# Substitutions in a minibinder against a bacterial short chain dehydrogenase

The target is a bacterial short chain dehydrogenase: MSETPVKSIAITGGASGLGRELALRYARAGWRVAIADRNDERGEATLRELQQTAADAHYQHLDVTDAGAIDAWRDALLSRWGQIDVLINNAGIASHGGVAESSLEDWAAVLDINLMGVVRGCRAFSQVMKQQGHGHIVNIASMAGLIHSPEMASYNASKAAVVALSETMLFELAPFGIGTTVVCPGFFQTNLAESTRSPDAGARDYVNKMLASSELSAADIADQVFSAVAANRFLLLPHKSYRNTFYWKRYLPTLYHRRMADYGIKLAARRQTITITQPQATDGVNE

The starting minibinder is: MTLQETAELGAKAGKEDGMTKEQMAEVLISLASEDHETVIEELREEVEAKRAEGNEPATRALQAILLAFTNNDADEVVEIGEKVLAL

This is the structural model for those sequences.
Amino acid sequence: MSETPVKSIAITGGASGLGRELALRYARAGWRVAIADRNDERGEATLRELQQTAADAHYQHLDVTDAGAIDAWRDALLSRWGQIDVLINNAGIASHGGVAESSLEDWAAVLDINLMGVVRGCRAFSQVMKQQGHGHIVNIASMAGLIHSPEMASYNASKAAVVALSETMLFELAPFGIGTTVVCPGFFQTNLAESTRSPDAGARDYVNKMLASSELSAADIADQVFSAVAANRFLLLPHKSYRNTFYWKRYLPTLYHRRMADYGIKLAARRQTITITQPQATDGVNE
Amino acid sequence: MTLQETAELGAKAGKEDGMTKEQMAEVLISLASEDHETVIEELREEVEAKRAEGNEPATRALQAILLAFTNNDADEVVEIGEKVLAL
């Protein structure tokens, strides 16, 4: 009688970076793909790419701090496609700063985008998915939500809250046929050489394996997310070195605390020897 | 004890603590790249902390990891980790 419709996905922060690669990955799988972003130039460019392979493609300007806009976007997609099979909450901003130096205004902005933006998306789309009796929600968190480096307090806190929200959703929404995935990627810019380890000659083979895995592109992460959603997998930790540090935190907490304390000493010393040089944000990053 | 027997002990003890063979292998291999004597000292402290808590499964898992390091050099610990993964 009726046929299963072509699957549909909605992605926030879909104009660039990981969001763009997620959109392209689902387009190549023949899905209907909607992206929302604040940057219309990049959004329109990504839309043109999606139109080459997606079953249907849609772009809309969206600020995730606007709950009414998110509700309207959801309703527009329902009107267009009749159902929404996957939501990816990917929009986010990076932040950096000591807890003593960061303004409360920066804290509020980070939390409103990285946490409440995810909450607004989850709320709006889970309502639809409960009525459908199926769906899947993906929340892009960060390894910062699991291993909490110094000088990233608001970012760490926002991403840890997303991990907690995702676990809550896993148990709450599964009875309604709705899957949940939380993705905790590492940073793309300067992850392995500076964050956790001192390589030595005796561990060269291990370090070489880590370097190979640390060069995951946004496309590689998007492939892993696609597979994780298809398998209904909850926790995705794409970067091996950060995954190893998380296992140290879980199983070797004394070692983890010592290594992180040493790292904090190194960061404090570097601040003293480097005058006021602000770290640069990554280009269009939703980390 | 052979490298294979050490791997089997580690996997078994890790499983009792809720550690998958993949997690055990990654713990062994990642620690093997660190200073060997420092790792042994740190593992002894972890064992004592878990013993003081009364957490017997974690104590046995950490003791198995410690045994791997005290009886073998770093290259051999990597091999043990690879054997754990192959189980």

All structures and binding effects here are predictions drawn from modelled complexes, not measurements.

1. What happens if we change binder glutamate 46 to valine? Glu46, in helix 3, rests against target Leu252, Pro253 and Thr254, and hydrogen bonds to the Thr254 side chain and the backbone of Thr254 and Leu255. The variant is a far poorer predicted binder than the starting design, which remains the reference. It cannot be placed reliably on the target, probably because valine cannot accept those hydrogen bonds.

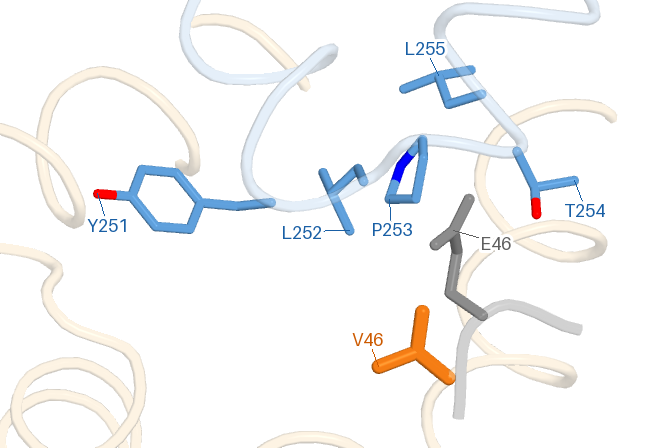
Binder glutamate 46 (gray) to valine (orange), with target residues Tyr251 through Leu255 in blue. Here and below, any dashes link polar atoms that lie close in one sampled model; the description keeps to bonds found in a majority of the models.

2. How does glutamate 42 to tyrosine fare? Binder Glu42, also in helix 3, touches target Leu255 and forms a salt bridge with Arg259. The substitution is computed to be unfavorable. The tyrosine meets target Thr254, Leu255 and Arg258, hydrogen bonding to the last, but the salt bridge disappears, as does a hydrogen bond from binder Gln23 to target Tyr251. The added packing apparently does not repay these losses.

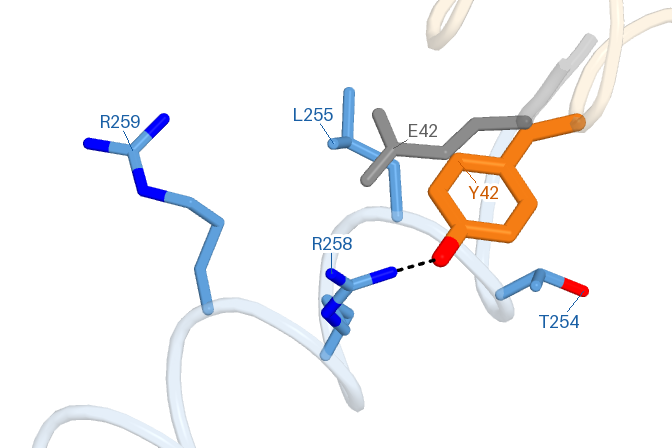
Glutamate 42 to tyrosine, with target Thr254, Leu255, Arg258 and Arg259.

3. What about reversing a charge in helix 2, with glutamate 26 to arginine? Binder Glu26 forms a salt bridge with target Arg243 and lies against Tyr247. The calculation strongly disfavors this variant and yields no dependable binding mode. A likely reason is that two positive charges would now face each other.

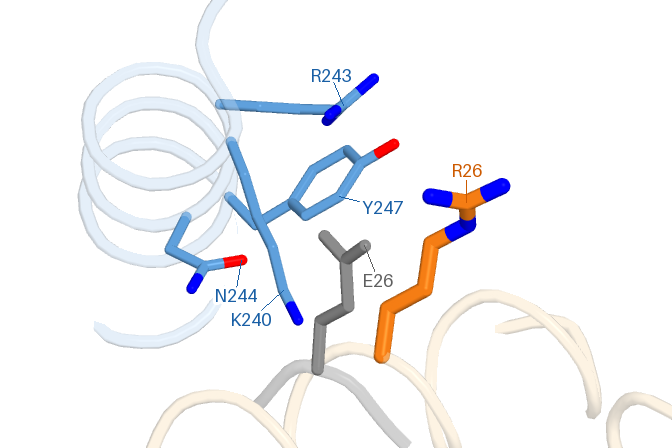
Glutamate 26 to arginine, with target Lys240, Arg243, Asn244 and Tyr247.

4. What does glutamate 46 to tyrosine do? An aromatic ring replaces the binder carboxylate that hydrogen bonds to target Thr254 and Leu255. The variant underperforms the reference by a wide margin in silico, and its placement is uncertain. Tyrosine can form hydrogen bonds, but a hydroxyl on a bulky ring presumably cannot engage the target backbone as glutamate does.

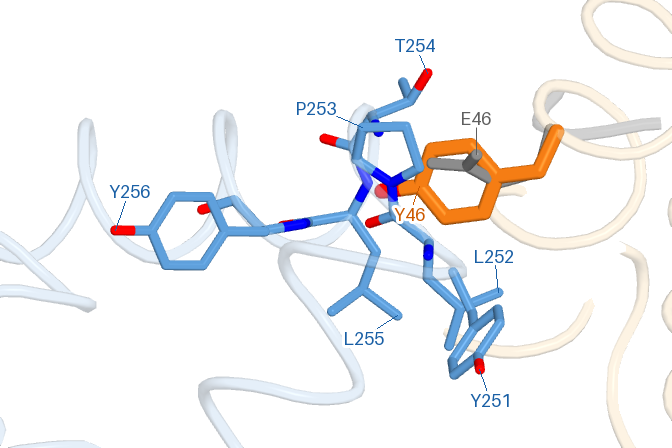
Glutamate 46 to tyrosine, overlaid on the earlier design's pose, with target residues Tyr251 through Tyr256.

5. What follows from pairing leucine 43 to lysine with lysine 50 to glutamate? Both sit in binder helix 3, where Leu43 grazes target Leu252 and Lys50 leans on target Pro253. The pair is predicted to be highly deleterious, and no trustworthy complex emerges. A charge beside the nonpolar Leu252 could be costly, as could a shorter, acidic residue at position 50, but their effects cannot be separated.

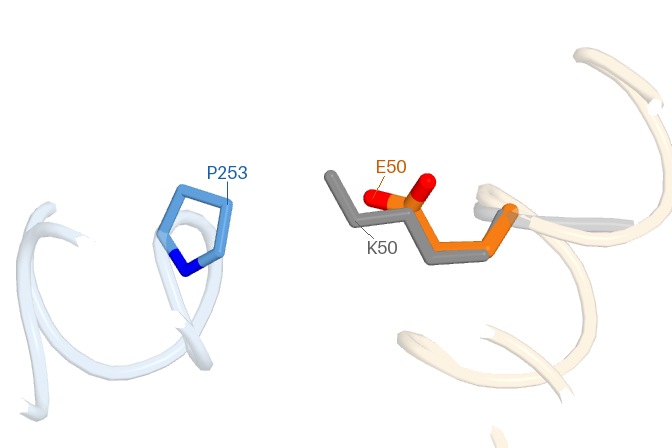
Lysine 50 to glutamate, overlaid on the earlier design's pose, with target Pro253.

6. And if we change only lysine 50 to arginine, at the binder's contact with target Pro253? This variant is a better predicted binder and becomes the reference. Arg50 keeps the proline contact, while binder Gln23 gains packing against target Tyr251, and binder Leu62 against target Leu252. The broader guanidinium group may seat the binder more snugly, though its own contacts do not explain the gain.

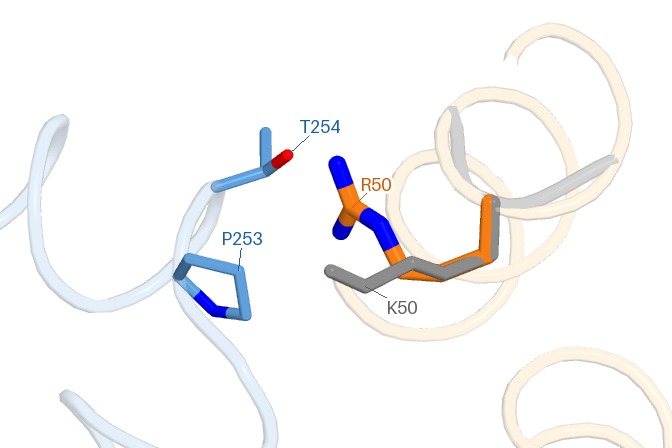
Lysine 50 to arginine, with the earlier binder overlaid on the variant's pose beside target Pro253 and Thr254.

7. With Arg50 in place, how does glutamate 46 to valine behave? Binder Glu46 still contacts the target from Leu252 to Leu255, including the backbone hydrogen bonds. The substitution is again computed to be very unfavorable, with no credible arrangement of the two chains. Arg50 apparently cannot make up for the missing carboxylate.

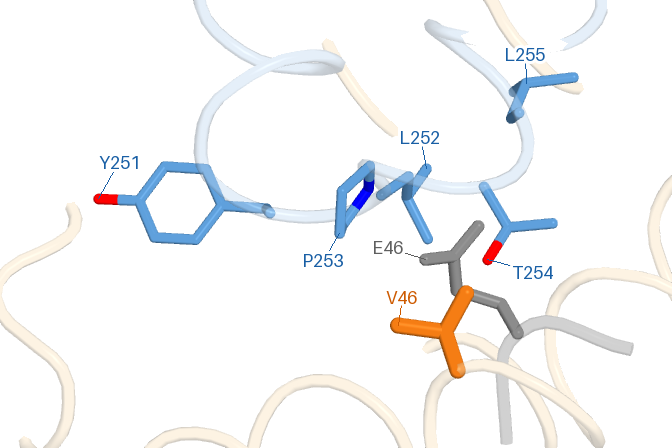
Glutamate 46 to valine, with target residues Tyr251 through Leu255.

8. What should we expect from methionine 19 to leucine? Met19, in a binder loop, lies against target Tyr251. Conservative as it looks, the substitution gives a much poorer predicted binder. There is no reliable complex to show why, but branched leucine may fail to fit the ring as flexible methionine does.

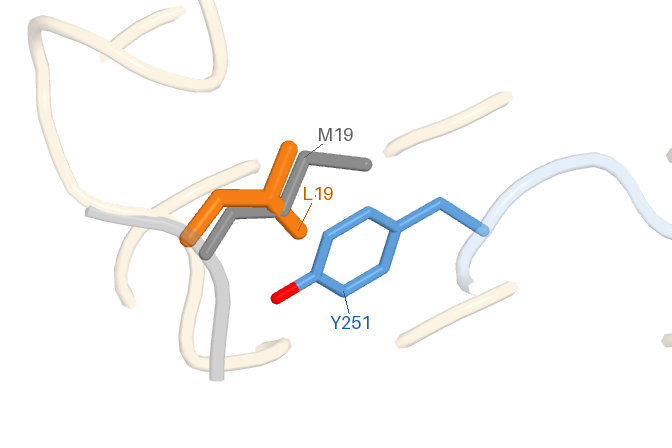
Methionine 19 to leucine, with target Tyr251.

9. What is the effect of arginine 50 to proline, where binder helix 3 meets target Pro253? The variant is disfavored by the calculation. Pro50 makes no lasting contact with the target, and the backbone of binder Gly18 loses a hydrogen bond to target Tyr251. Proline probably lacks the reach and may also distort the helix.

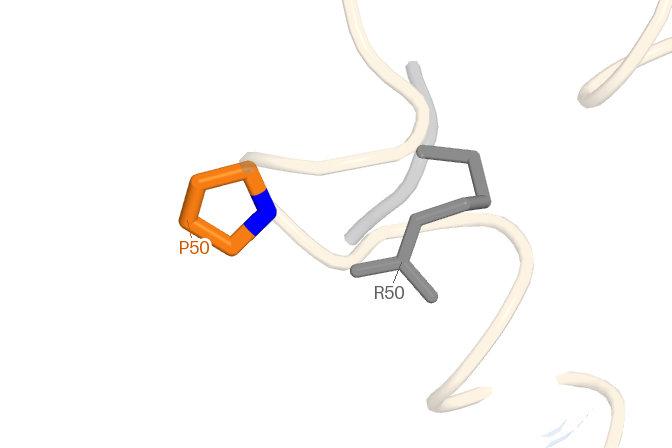
Arginine 50 to proline, with the earlier binder overlaid on the variant's pose and no target residue near enough to draw.

10. How does the interface respond to glutamine 23 to leucine? Binder Gln23, in helix 2, touches target Tyr247 and Tyr251 and hydrogen bonds to the latter. The substitution is predicted to be severely deleterious, leaving the binder's position unresolved. Leucine could pack against aromatic rings, so the result suggests that the polar tip matters here.

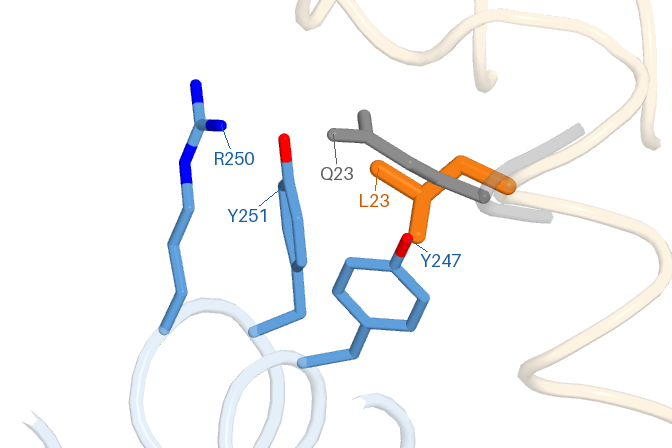
Glutamine 23 to leucine, with target Tyr247, Arg250 and Tyr251.

11. What about glutamate 46 to serine, which puts a small polar residue where the binder bonds to target Thr254 and Leu255? This variant greatly underperforms in silico. The binder shifts, and Ser46 bonds to the backbone of target Tyr251 instead. Binder Gly18 and Gln23 lose their hydrogen bonds to that tyrosine, while new contacts form with target Tyr247 and Lys240. Together, valine, tyrosine and serine suggest that this position needs both glutamate's reach and its carboxylate.

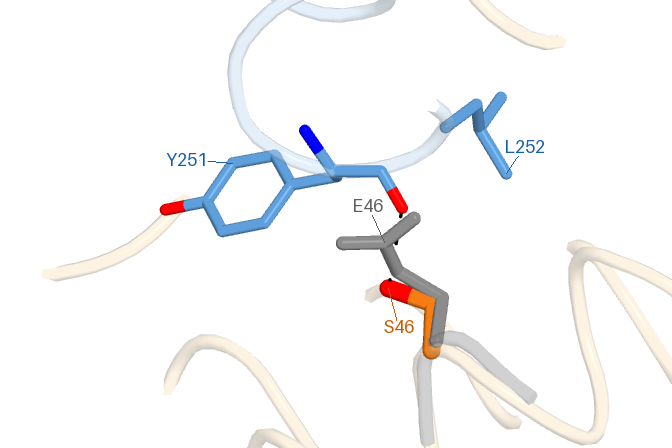
Glutamate 46 to serine, with the earlier binder overlaid on the variant's pose beside target Tyr251 and Leu252.

12. What comes of glutamine 23 to glutamate, which adds a charge at the binder's contact with target Tyr247 and Tyr251? The substitution is computed to be favorable and joins Arg50 in the reference. Glu23 keeps both tyrosine contacts and the hydrogen bond, and adds a salt bridge to target Arg250, although binder Gly18 loses its bond to Tyr251. The new charge pair, gained with little change in shape, plausibly accounts for the benefit.

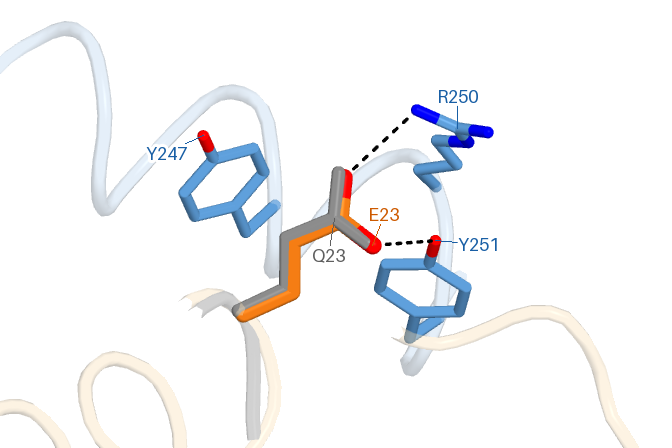
Glutamine 23 to glutamate, with the earlier binder overlaid on the variant's pose beside target Tyr247, Arg250 and Tyr251.

13. How do glutamate 34 to leucine and leucine 62 to serine act together? Glu34, in a binder loop, touches target Trp248 and forms a salt bridge with Arg259, while Leu62, in binder helix 4, rests on target Leu252. The variant outperforms the reference in silico, so both substitutions are carried forward. Leu34 lies against Trp248 without the salt bridge, and Ser62 only brushes Leu252. Elsewhere, binder Leu31 trades target Leu252 for Leu255, binder Glu42 gains packing against Arg259, and Gly18 regains its bond, while binder Glu46 loses its bond to the target Thr254 side chain. A nonpolar partner may suit the tryptophan better, but neither substitution can be credited alone.

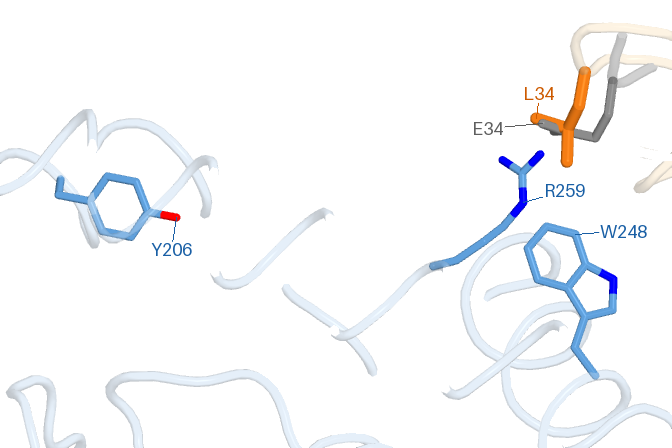
Glutamate 34 to leucine, with target Tyr206, Trp248 and Arg259.

14. What if we now return glutamate 23 to glutamine? In this reference, binder Glu23 touches target Tyr247 and Tyr251 and hydrogen bonds to Tyr251, but shows no salt bridge to Arg250. The substitution is predicted to be roughly neutral, and the reference keeps Glu23. Glutamine makes the same contacts, which suggests that the charge helps only when it finds a partner.

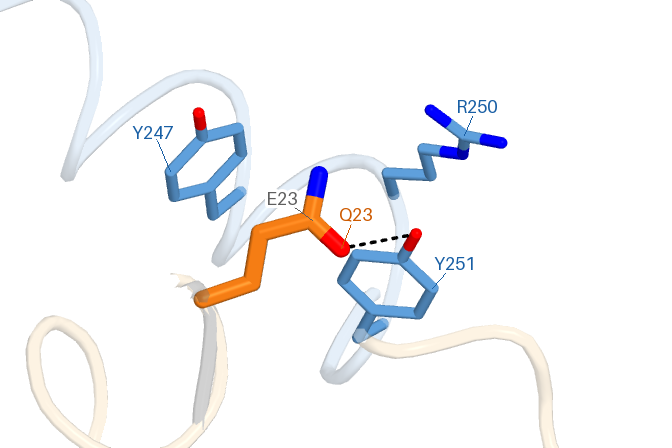
Glutamate 23 to glutamine, with the earlier binder overlaid on the variant's pose beside target Tyr247, Arg250 and Tyr251.

15. What results from combining leucine 43 to glutamate with glutamate 45 to methionine? In binder helix 3, Leu43 now sits against target Leu252, and Glu45 forms a salt bridge with target Arg258. The pair is heavily disfavored by the calculation. Glu43 only skims target Tyr251 and Leu252, and Met45 finds no consistent partner. The binder shifts, bringing its Asp17 to target Arg250 and Tyr251, while its Gly18 and Glu23 lose their bonds to Tyr251. The lost nonpolar contact, the lost salt bridge or both could be responsible.

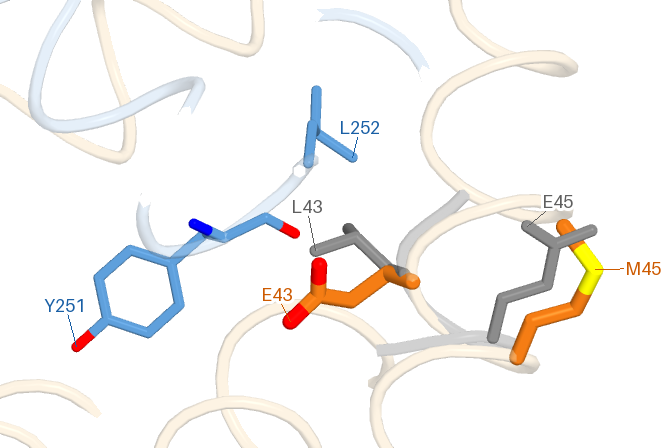
Leucine 43 to glutamate and glutamate 45 to methionine, with the earlier binder overlaid on the variant's pose beside target Tyr251 and Leu252.

The best design overall is variant 13, which carries Glu23, Leu34, Arg50 and Ser62. It is a far better predicted binder than the start, and its interface is modelled with confidence. Its sequence is: MTLQETAELGAKAGKEDGMTKEEMAEVLISLASLDHETVIEELREEVEARRAEGNEPATRASQAILLAFTNNDADEVVEIGEKVLAL

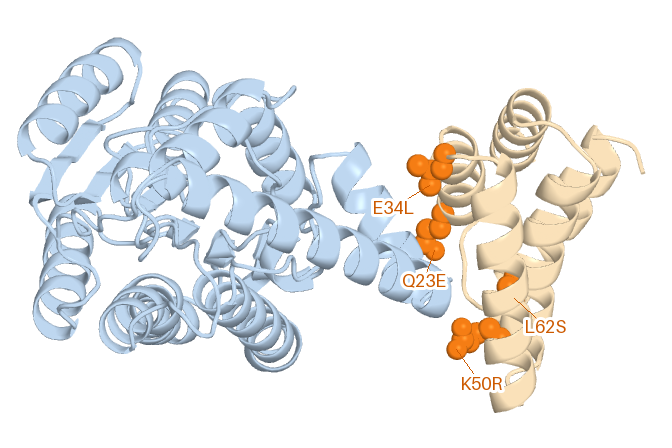
The final complex, with the target in pale blue, the binder in pale orange and the side chains that differ from the start as orange spheres.

So what does this target want from a binder? Its site, from Arg243 to Arg259, offers aromatic and aliphatic side chains flanked by arginines. The predictions favor glutamate at binder position 46, bonding to the backbone of target Thr254 and Leu255, and glutamates at 26 and 42, pairing with target Arg243 and Arg259. Binder Glu45 pairs similarly with target Arg258, though its contribution is not isolated.

Around target Tyr251, the predictions favor methionine at binder position 19 and a hydrogen-bonding glutamate or glutamine at 23. Against target Pro253, arginine is the preferred residue of those tried at 50. Binder Ser30 hydrogen bonds to target Trp248, while Leu31, Leu34, Leu43 and Ile65 cover the target's nonpolar patch of Trp248, Leu252 and Leu255, although none of these is tested alone.

The calculations argue against replacing the carboxylate at 46, facing a target arginine with another arginine, trading the salt bridge at 42 for aromatic bulk, and placing leucine at 19 or 23 or proline at 50. A charge at 43 also looks risky, though that evidence comes only from paired substitutions.